Biochemist: This site on bacterial tartronate semialdehyde reductase offers methionines and aliphatic side chains interspersed with acidic groups and backbone amides. How does a binder cover the greasy parts while satisfying the polar ones?

The target sequence is MTMKVGFIGLGIMGKPMSKNLLKAGYSLVVSDRNPEAIADVIAAGAETASTAKAIAEQCDVIITMLPNSPHVKEVALGENGIIEGAKPGTVLIDMSSIAPLASREISDALKAKGVEMLDAPVSGGEPKAIDGTLSVMVGGR

The starting 79-residue minibinder is SYSESNRAVMRMEDRDGREVVLIIESIKNGRLLLILYMSEERSALVSRGPNGEVEVFYGSREEISRLYEEKREEYLSLR

Predicted starting complex, target first:
């Protein structure tokens, strides 16, 4: 059985990040508010689910790359959010650039359900990871 | 396969311009090693082992790198 990684947020950084994982042969289940972004990443090989809850029901590791604190809170804790679908032992890796207080509040709520949240914010628009990831994926085998 | 794995490395930056490195490595039979190098003092390893259990480890870059190599060697040696 192939492990599936959830990837929520397919914006300027999230879309190229998700495509790099697909090129490396990972199975992704993706979600975004923009259906064109979803279609683009599906064309690259991803699966999609209609809600963050549905992604959490089938993925033990979920990456979020979202634009702001309210969006991350909604995806994690809101209606049909990660908290409703995740099993104990699920890991959320939030790479969004959000307020530290918001991150702590979300993390505390998720931990009550056995979900560990890692906070690794990144920013900077065009991601340097595209160039480095492409180089390393060719040599990382 | 001979200790084969599928590894992706993404280099990004945090708000302060410091490098953030995400490494995801899939090893056969659903095993996974995921590393976040955020600073010399703050890094994490997420592992999914042969029994499907997901664990999270925190530590310095050096500690996480050592743990990663230990788990990778273990996971590659298993069926």
């Amino acid at each position: 059985m192939t492990m599936k990684v959830g990837f929520i947020g397919l914006g300027i950084m999230g879309k190229p990040m998700s495509k790099n994982l697909l090129k490396a042969g990972y199975s992704l289940v993706v979600s975004d508010r923009n259906p064109e972004a979803i279609a683009d990443v599906i064309a690259a090989g991803a699966e999609t689910a209609s809600t963050a809850k549905a992604i959490a029901e089938q993925c033990d590791v979920i990456i979020t790359m979202l634009p702001n604190s309210p969006h991350v809170k909604e995806v994690a804790l809101g209606e049909n959010g990660i908290i409703e679908g995740a099993k104990p032992g699920t890991v959320l890796i939030d790479m969004s650039s959000i307020a530290p207080l918001a991150s702590r509040e979300i993390s505390d709520a998720l931990k009550a359900k056995g979900v560990e949240m890692l906070d690794a914010p990144v920013s900077g628009g065009e991601p340097k990871a595209i160039d480095g990831t492409l180089s390393v994926m060719v040599g990382g085998r | 396969s001979y200790s084969e794995s599928n590894r992706a490395v993404m280099r990004m930056e945090d708000r302060d311009g410091r490098e953030v490195v995400l490494i995801i490595e899939s090893i056969k039979n659903g095993r996974l090693l995921l590393i976040l190098y955020m600073s010399e003092e703050r890094s994490a390893l997420v592992s999914r082992g042969p029994n499907g259990e997901v664990e999270v480890f925190y530590g310095s870059r050096e500690e996480i790198s050592r743990l990663y190599e230990e788990k990778r060697e273990e996971y590659l040696s298993l069926r």

Structural biologist: All structures and outcomes here are computed, with no affinity measured. The binder presents a five-stranded sheet. Its M10 and M12 lie against target M17, its L34 and L36 against target I93, L118 and A120, and its R48 pairs with target D60. Each variant is compared with the template, the best design so far.

Biochemist: What does D14E/G30R/R48K do?

Structural biologist: It is predicted to impair binding. On strand 1, the longer E14 gains hydrogen bonds to target S123, but the binder shifts and its E13 loses a backbone bond to that serine. K48 keeps the salt bridge to target D60 while leaving target M3, and loop residue R30 finds no partner. New hydrogen bonds can come at the expense of existing ones.

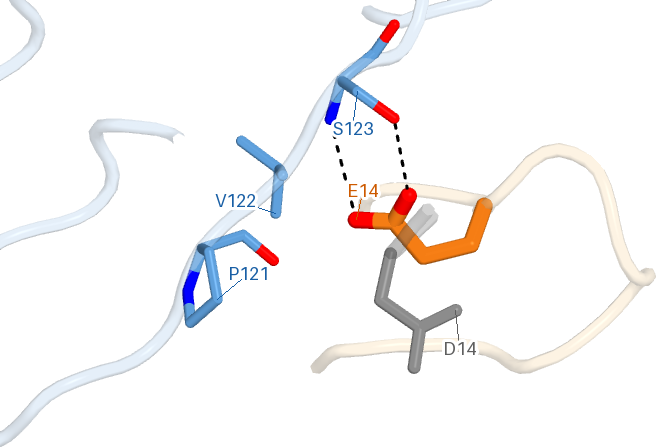
D14E near target P121, V122 and S123, with the old side chain gray, the new one orange and target residues blue. The close-ups each come from a single predicted structure, whose polar contacts are dashed; the text counts only contacts that most of the models share.

Biochemist: And V20I/L36E?

Structural biologist: Predicted binding is greatly impaired. On strand 2, I20 loses valine's contact with target V122. On strand 3, E36 keeps target A120 but gives up L118, and binder M38 and R42 lose their contacts too. A carboxylate probably suits this nonpolar patch poorly.

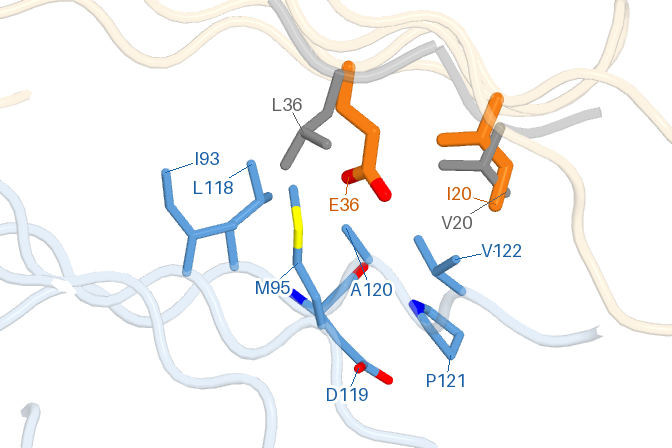
L36E and V20I beside target L118, A120 and V122.

Biochemist: How does R11N/V20S/Y58E fare?

Structural biologist: This is predicted to impair binding severely. S20 lets go of target V122, while E58 on strand 5 loses tyrosine's hydrogen bond to target E116 and its packing against L118. The neighboring acids may repel. N11, like the arginine before it, only grazes the target.

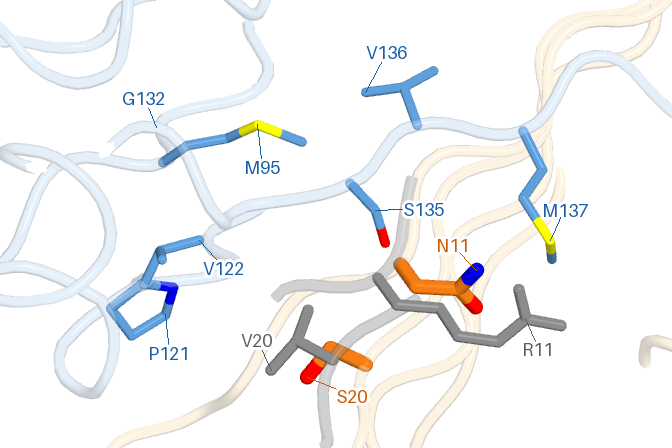
R11N and V20S with target V122, S135 and M137.

Biochemist: What about M12W/R15T?

Structural biologist: The pair is predicted to impair binding. W12 meets the same target residues as methionine, M17, M95 and V122, and the loop at binder position 15 remains peripheral. Binder N6 and R42 lose hydrogen bonds elsewhere, perhaps because the rigid indole alters how the sheet sits.

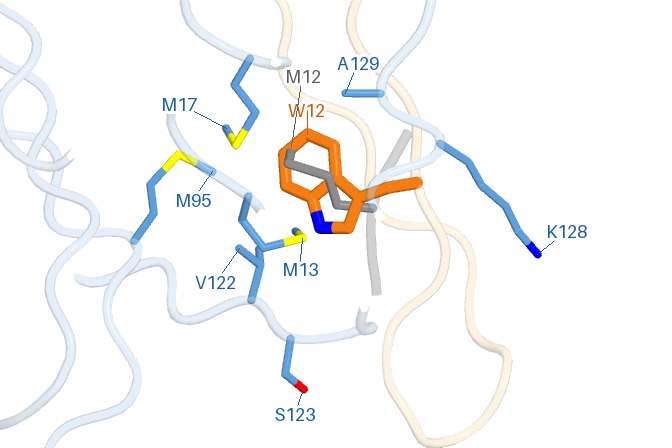
M12W among target M17, M95 and V122.

Biochemist: What happens with E13R/L32Y/G52P?

Structural biologist: It is predicted to improve binding, and becomes the template. R13 preserves the backbone bond to target S123, Y32 loses leucine's contact with target M3, and loop residue P52 stays off the interface. The binder resettles, bringing its N6, R11 and L33 against target Y26, I130 and M3, respectively, while its L34 and L36 lose some packing. These contacts don't reveal which change helps.

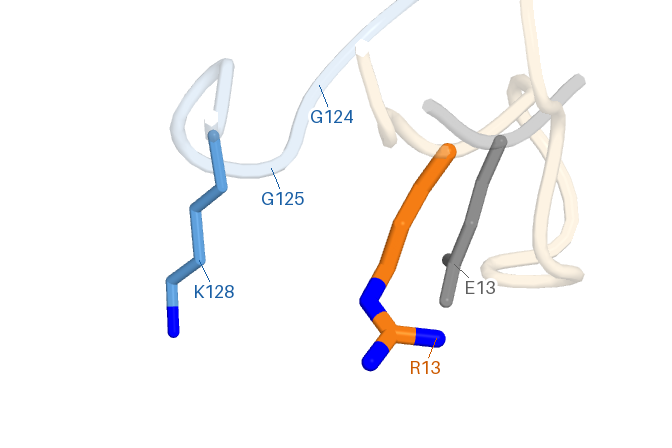
E13R near target G124, G125 and K128.

Biochemist: From that template, what does N6Q/V46A/E73R give?

Structural biologist: Binding is predicted to be heavily impaired, and the complex cannot be placed reliably. In the template, N6 contacts target Y26, V46 on strand 4 lies against target V91 and L118, and helical E73 has no partner. Alanine would cover less nonpolar surface, but that explanation is tentative.

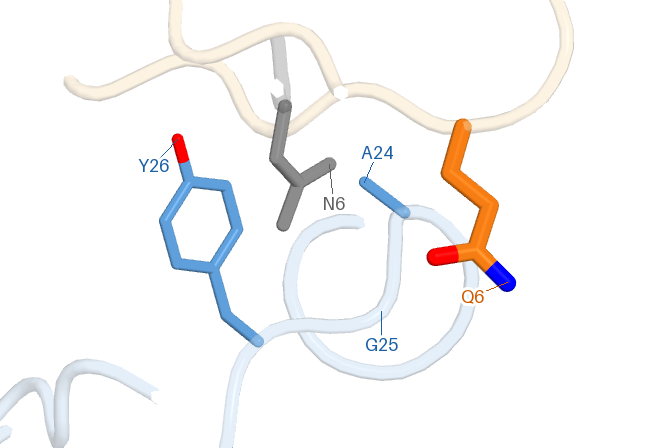
N6Q, laid onto the earlier design's pose, beside target A24, G25 and Y26.

Biochemist: And V9W/D14H/Y58K?

Structural biologist: A large impairment of binding is predicted. The binder docks differently, with W9 losing valine's backbone pairing and packing with target I130, and H14 out of contact. K58 forms a salt bridge to target E116 but loses tyrosine's contacts with L118 and D119. Complementary charge evidently doesn't rescue this combination.

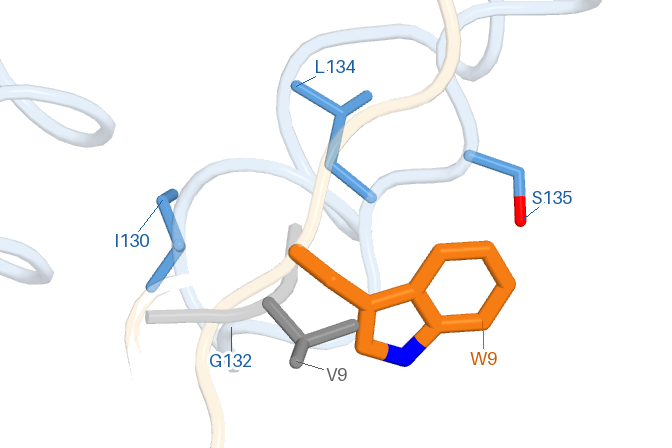
V9W near target I130, L134 and S135.

Biochemist: What comes of M10V/M12A?

Structural biologist: These strand 1 changes are predicted to impair binding. V10 retains target M17 and L21 but drops N20. A12 keeps only target V122, losing M13, M17, M95 and P127. The shifted binder gains contacts with target M3, which apparently don't replace the methionines' reach.

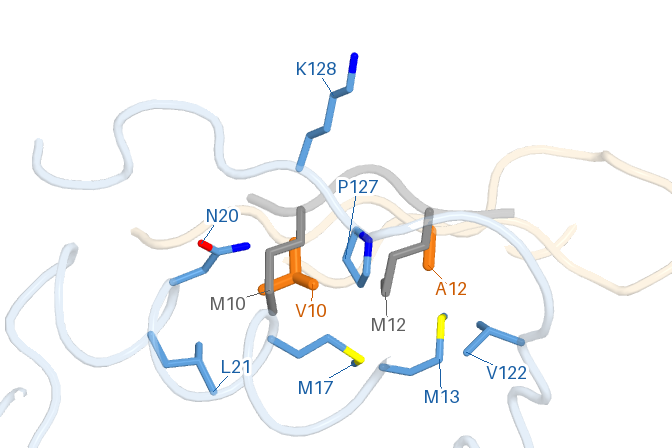
M10V and M12A facing target M17, L21 and V122.

Biochemist: How about N6R/L67K?

Structural biologist: Predicted binding improves, making this the template. R6 keeps the backbone bond to target Y26, adds a hydrogen bond to the backbone of target A24, and lies along A24, G25 and Y26. Arginine plausibly suits this edge by combining a long aliphatic stem with a hydrogen-bonding tip. Binder I24, S26 and Y32 move onto target M3, though V9 and R11 give up backbone pairings. Helical K67 makes no contact, but its contribution isn't separated.

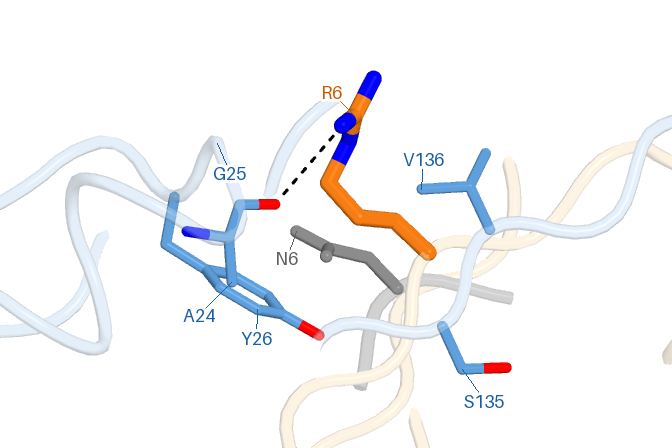
N6R alongside target A24, G25 and Y26.

Biochemist: What does L34M/L36N do to that template?

Structural biologist: It is predicted to impair binding. The leucines covered target V61, I93, L118 and A120, and neither replacement holds a steady contact. The binder slides, and its I24, S26 and Y32 leave target M3. Asparagine is probably too polar here, and methionine's hydrophobicity doesn't preserve the fit in this pair.

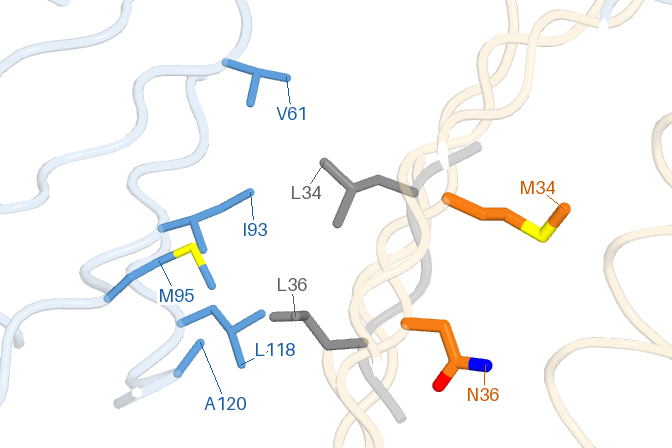
L34M and L36N opposite target V61, I93, L118 and A120.

Biochemist: And E25M/L34Y/L36K?

Structural biologist: The prediction is sharply impaired binding. Y34 and K36 both lose the leucines' packing, while M25, like glutamate, merely brushes target Y26. The displaced binder gains backbone pairings, but R6 loses its bond to target A24. Bulk and charge seem poorly suited to this patch.

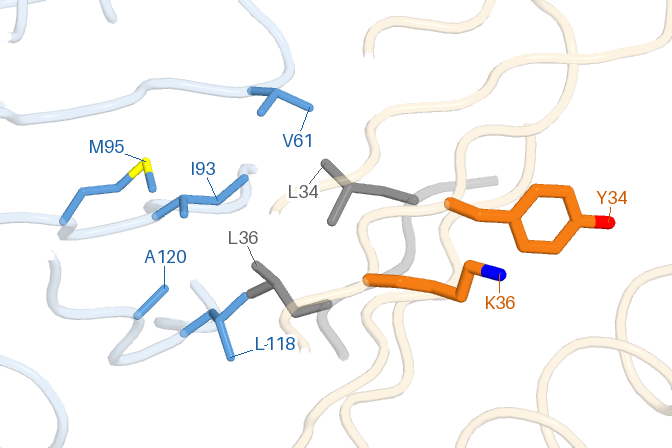
L34Y and L36K opposite target V61, I93, L118 and A120.

Biochemist: What is the result of R11P/V20A?

Structural biologist: It is predicted to impair binding markedly. In this template, R11 pairs with the backbone of target D131. That bond disappears with proline, which lacks an amide hydrogen and fits strands poorly. A20 also loses target V122, so both changes may contribute.

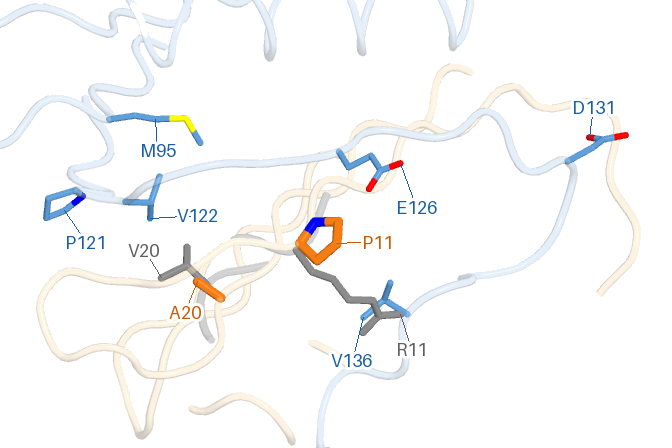
R11P and V20A with target V122 and D131.

Biochemist: How does Y2N/M10Y/Y32R turn out?

Structural biologist: Modelled binding is strongly impaired. Loop residue N2 loses the backbone pairing with target G140, and R32 leaves target M3 and V61. Y10 hydrogen-bonds to the backbone of target M17 and reaches N20 and P127, but abandons L21. Lost nonpolar coverage may outweigh the new bond.

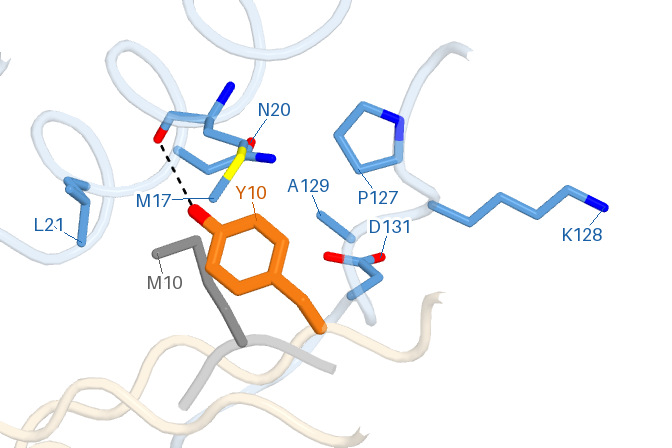
M10Y among target M17, N20, L21 and P127.

Biochemist: What about A8S/I27V?

Structural biologist: This is predicted to impair binding substantially. A8 on strand 1 rests against target Y26, which serine only skims. Binder position 27 makes no contact either way, though neighboring S26 loses target M3. A hydroxyl may be unwelcome beside the ring, but the contacts hardly explain so large an effect.

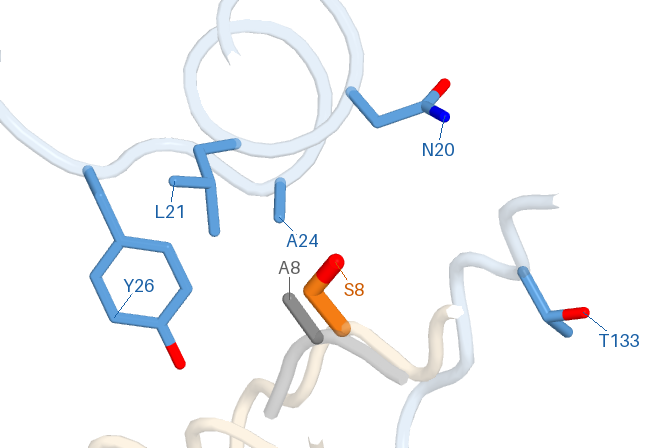
A8S near target L21, A24 and Y26.

Biochemist: And S3A/L22G/Y58M?

Structural biologist: Binding is predicted to be badly impaired. M58 retains target L118 but cannot make tyrosine's hydrogen bond to E116. G22 removes a side chain that lightly touched target I63, I93 and M95, and may loosen strand 2. A3 remains marginal. Binder R42 gains a salt bridge to target D119, apparently without compensating.

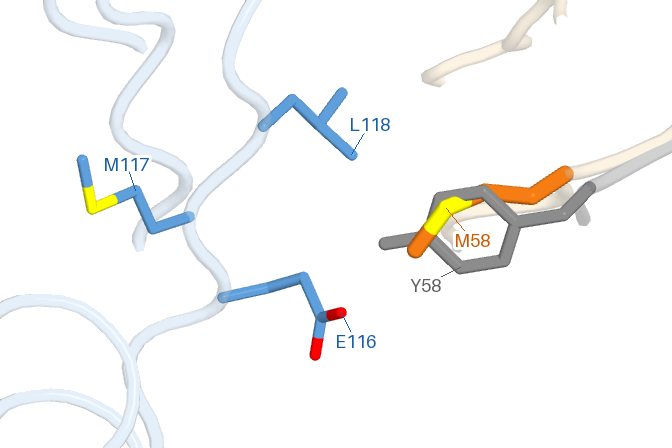
Y58M beside target E116, M117 and L118.

Biochemist: What does I24P/K28S/L36I give?

Structural biologist: The combination is predicted to impair binding. P24 still touches target Y26 but loses its backbone bond there, along with target M3, and binder R6 loses its bonds to the same edge. I36 keeps target L118 but not A120, suggesting that branching matters. S28 loses only a faint contact with target M1.

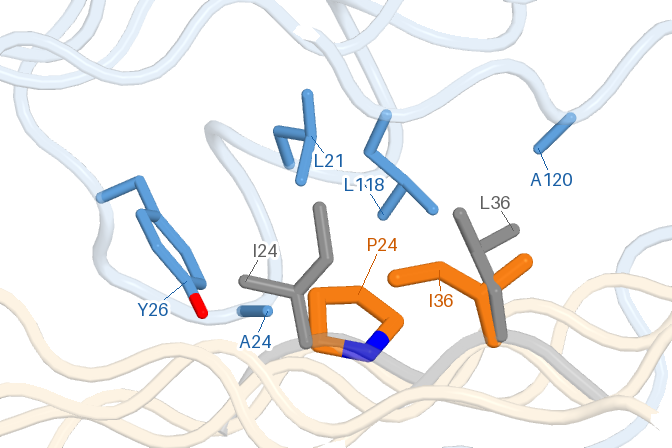
I24P and L36I, with the old binder laid onto the new pose, near target Y26, L118 and A120.

Biochemist: How does M12F/R13I compare?

Structural biologist: Impaired binding is predicted. F12 keeps methionine's partners and adds target M13. I13 preserves the backbone bond to target S123 but loses A129. Binder S26 and L34 also leave target M3 and V61, so the ring's extra contact may come with a poorer overall fit.

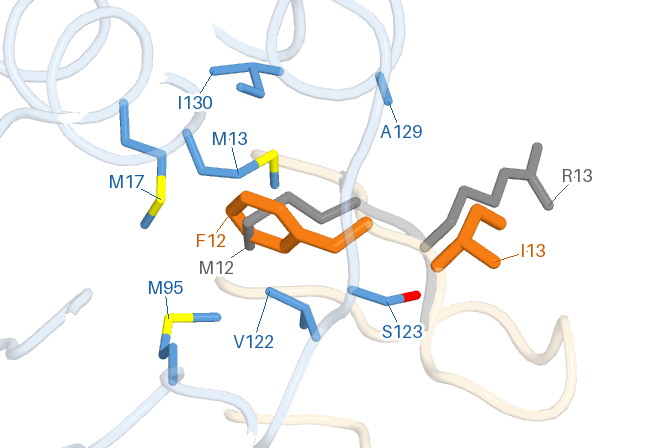
M12F and R13I near target M13, M17, S123 and A129.

Biochemist: And E4A/R42Y?

Structural biologist: These changes are predicted to impair binding considerably. Y42 on strand 4 loses arginine's hydrogen bond to the backbone of target D119, while binder position 4 is a peripheral loop residue either way. The lost bond is a plausible cause, though it isn't tested alone.

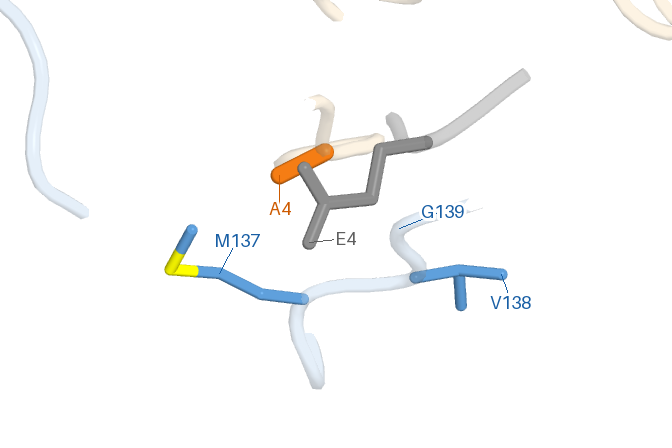
E4A near target M137, V138 and G139.

Biochemist: Which design is best overall?

Structural biologist: The one carrying N6R/E13R/L32Y/G52P/L67K. Its modelled interface is confident, and it is predicted to bind far better than the start.

Its sequence is SYSESRRAVMRMRDRDGREVVLIIESIKNGRYLLILYMSEERSALVSRGPNPEVEVFYGSREEISRKYEEKREEYLSLR

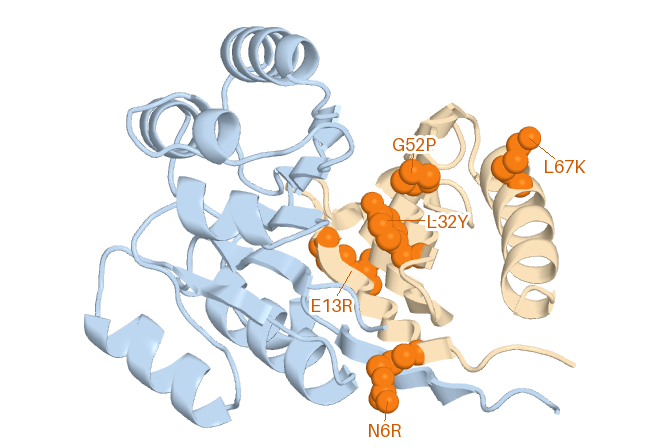
The final complex, with the target pale blue, the binder pale orange and side chains that differ from the start as orange spheres.

Biochemist: So what does this target want from a binder?

Structural biologist: The predictions favor closely fitted nonpolar side chains, although grouped changes leave individual preferences inferred. Flexible binder M10 and M12 cover target M17, L21, M95 and V122, with V20 also against V122. Binder L34 and L36 cover target V61, I93, L118 and A120, and V46 meets target V91. Small A8 fits against target Y26, while I24 and Y32 meet target M3.

Around these, the models favor binder R6 along target A24 to Y26, R42 at the backbone of target D119, R48 opposite target D60, and Y58, whose hydroxyl and ring serve target E116 and L118 together. Binder positions 2, 11, 13 and 24 supply backbone hydrogen bonds.

The predictions argue against proline at binder positions 11 and 24, polar or charged groups at 36, aromatics or much shorter side chains at 10 and 12, and replacing V20 or Y58. They favor keeping that nonpolar coverage and its bordering hydrogen bonds intact over trading them for an isolated new contact.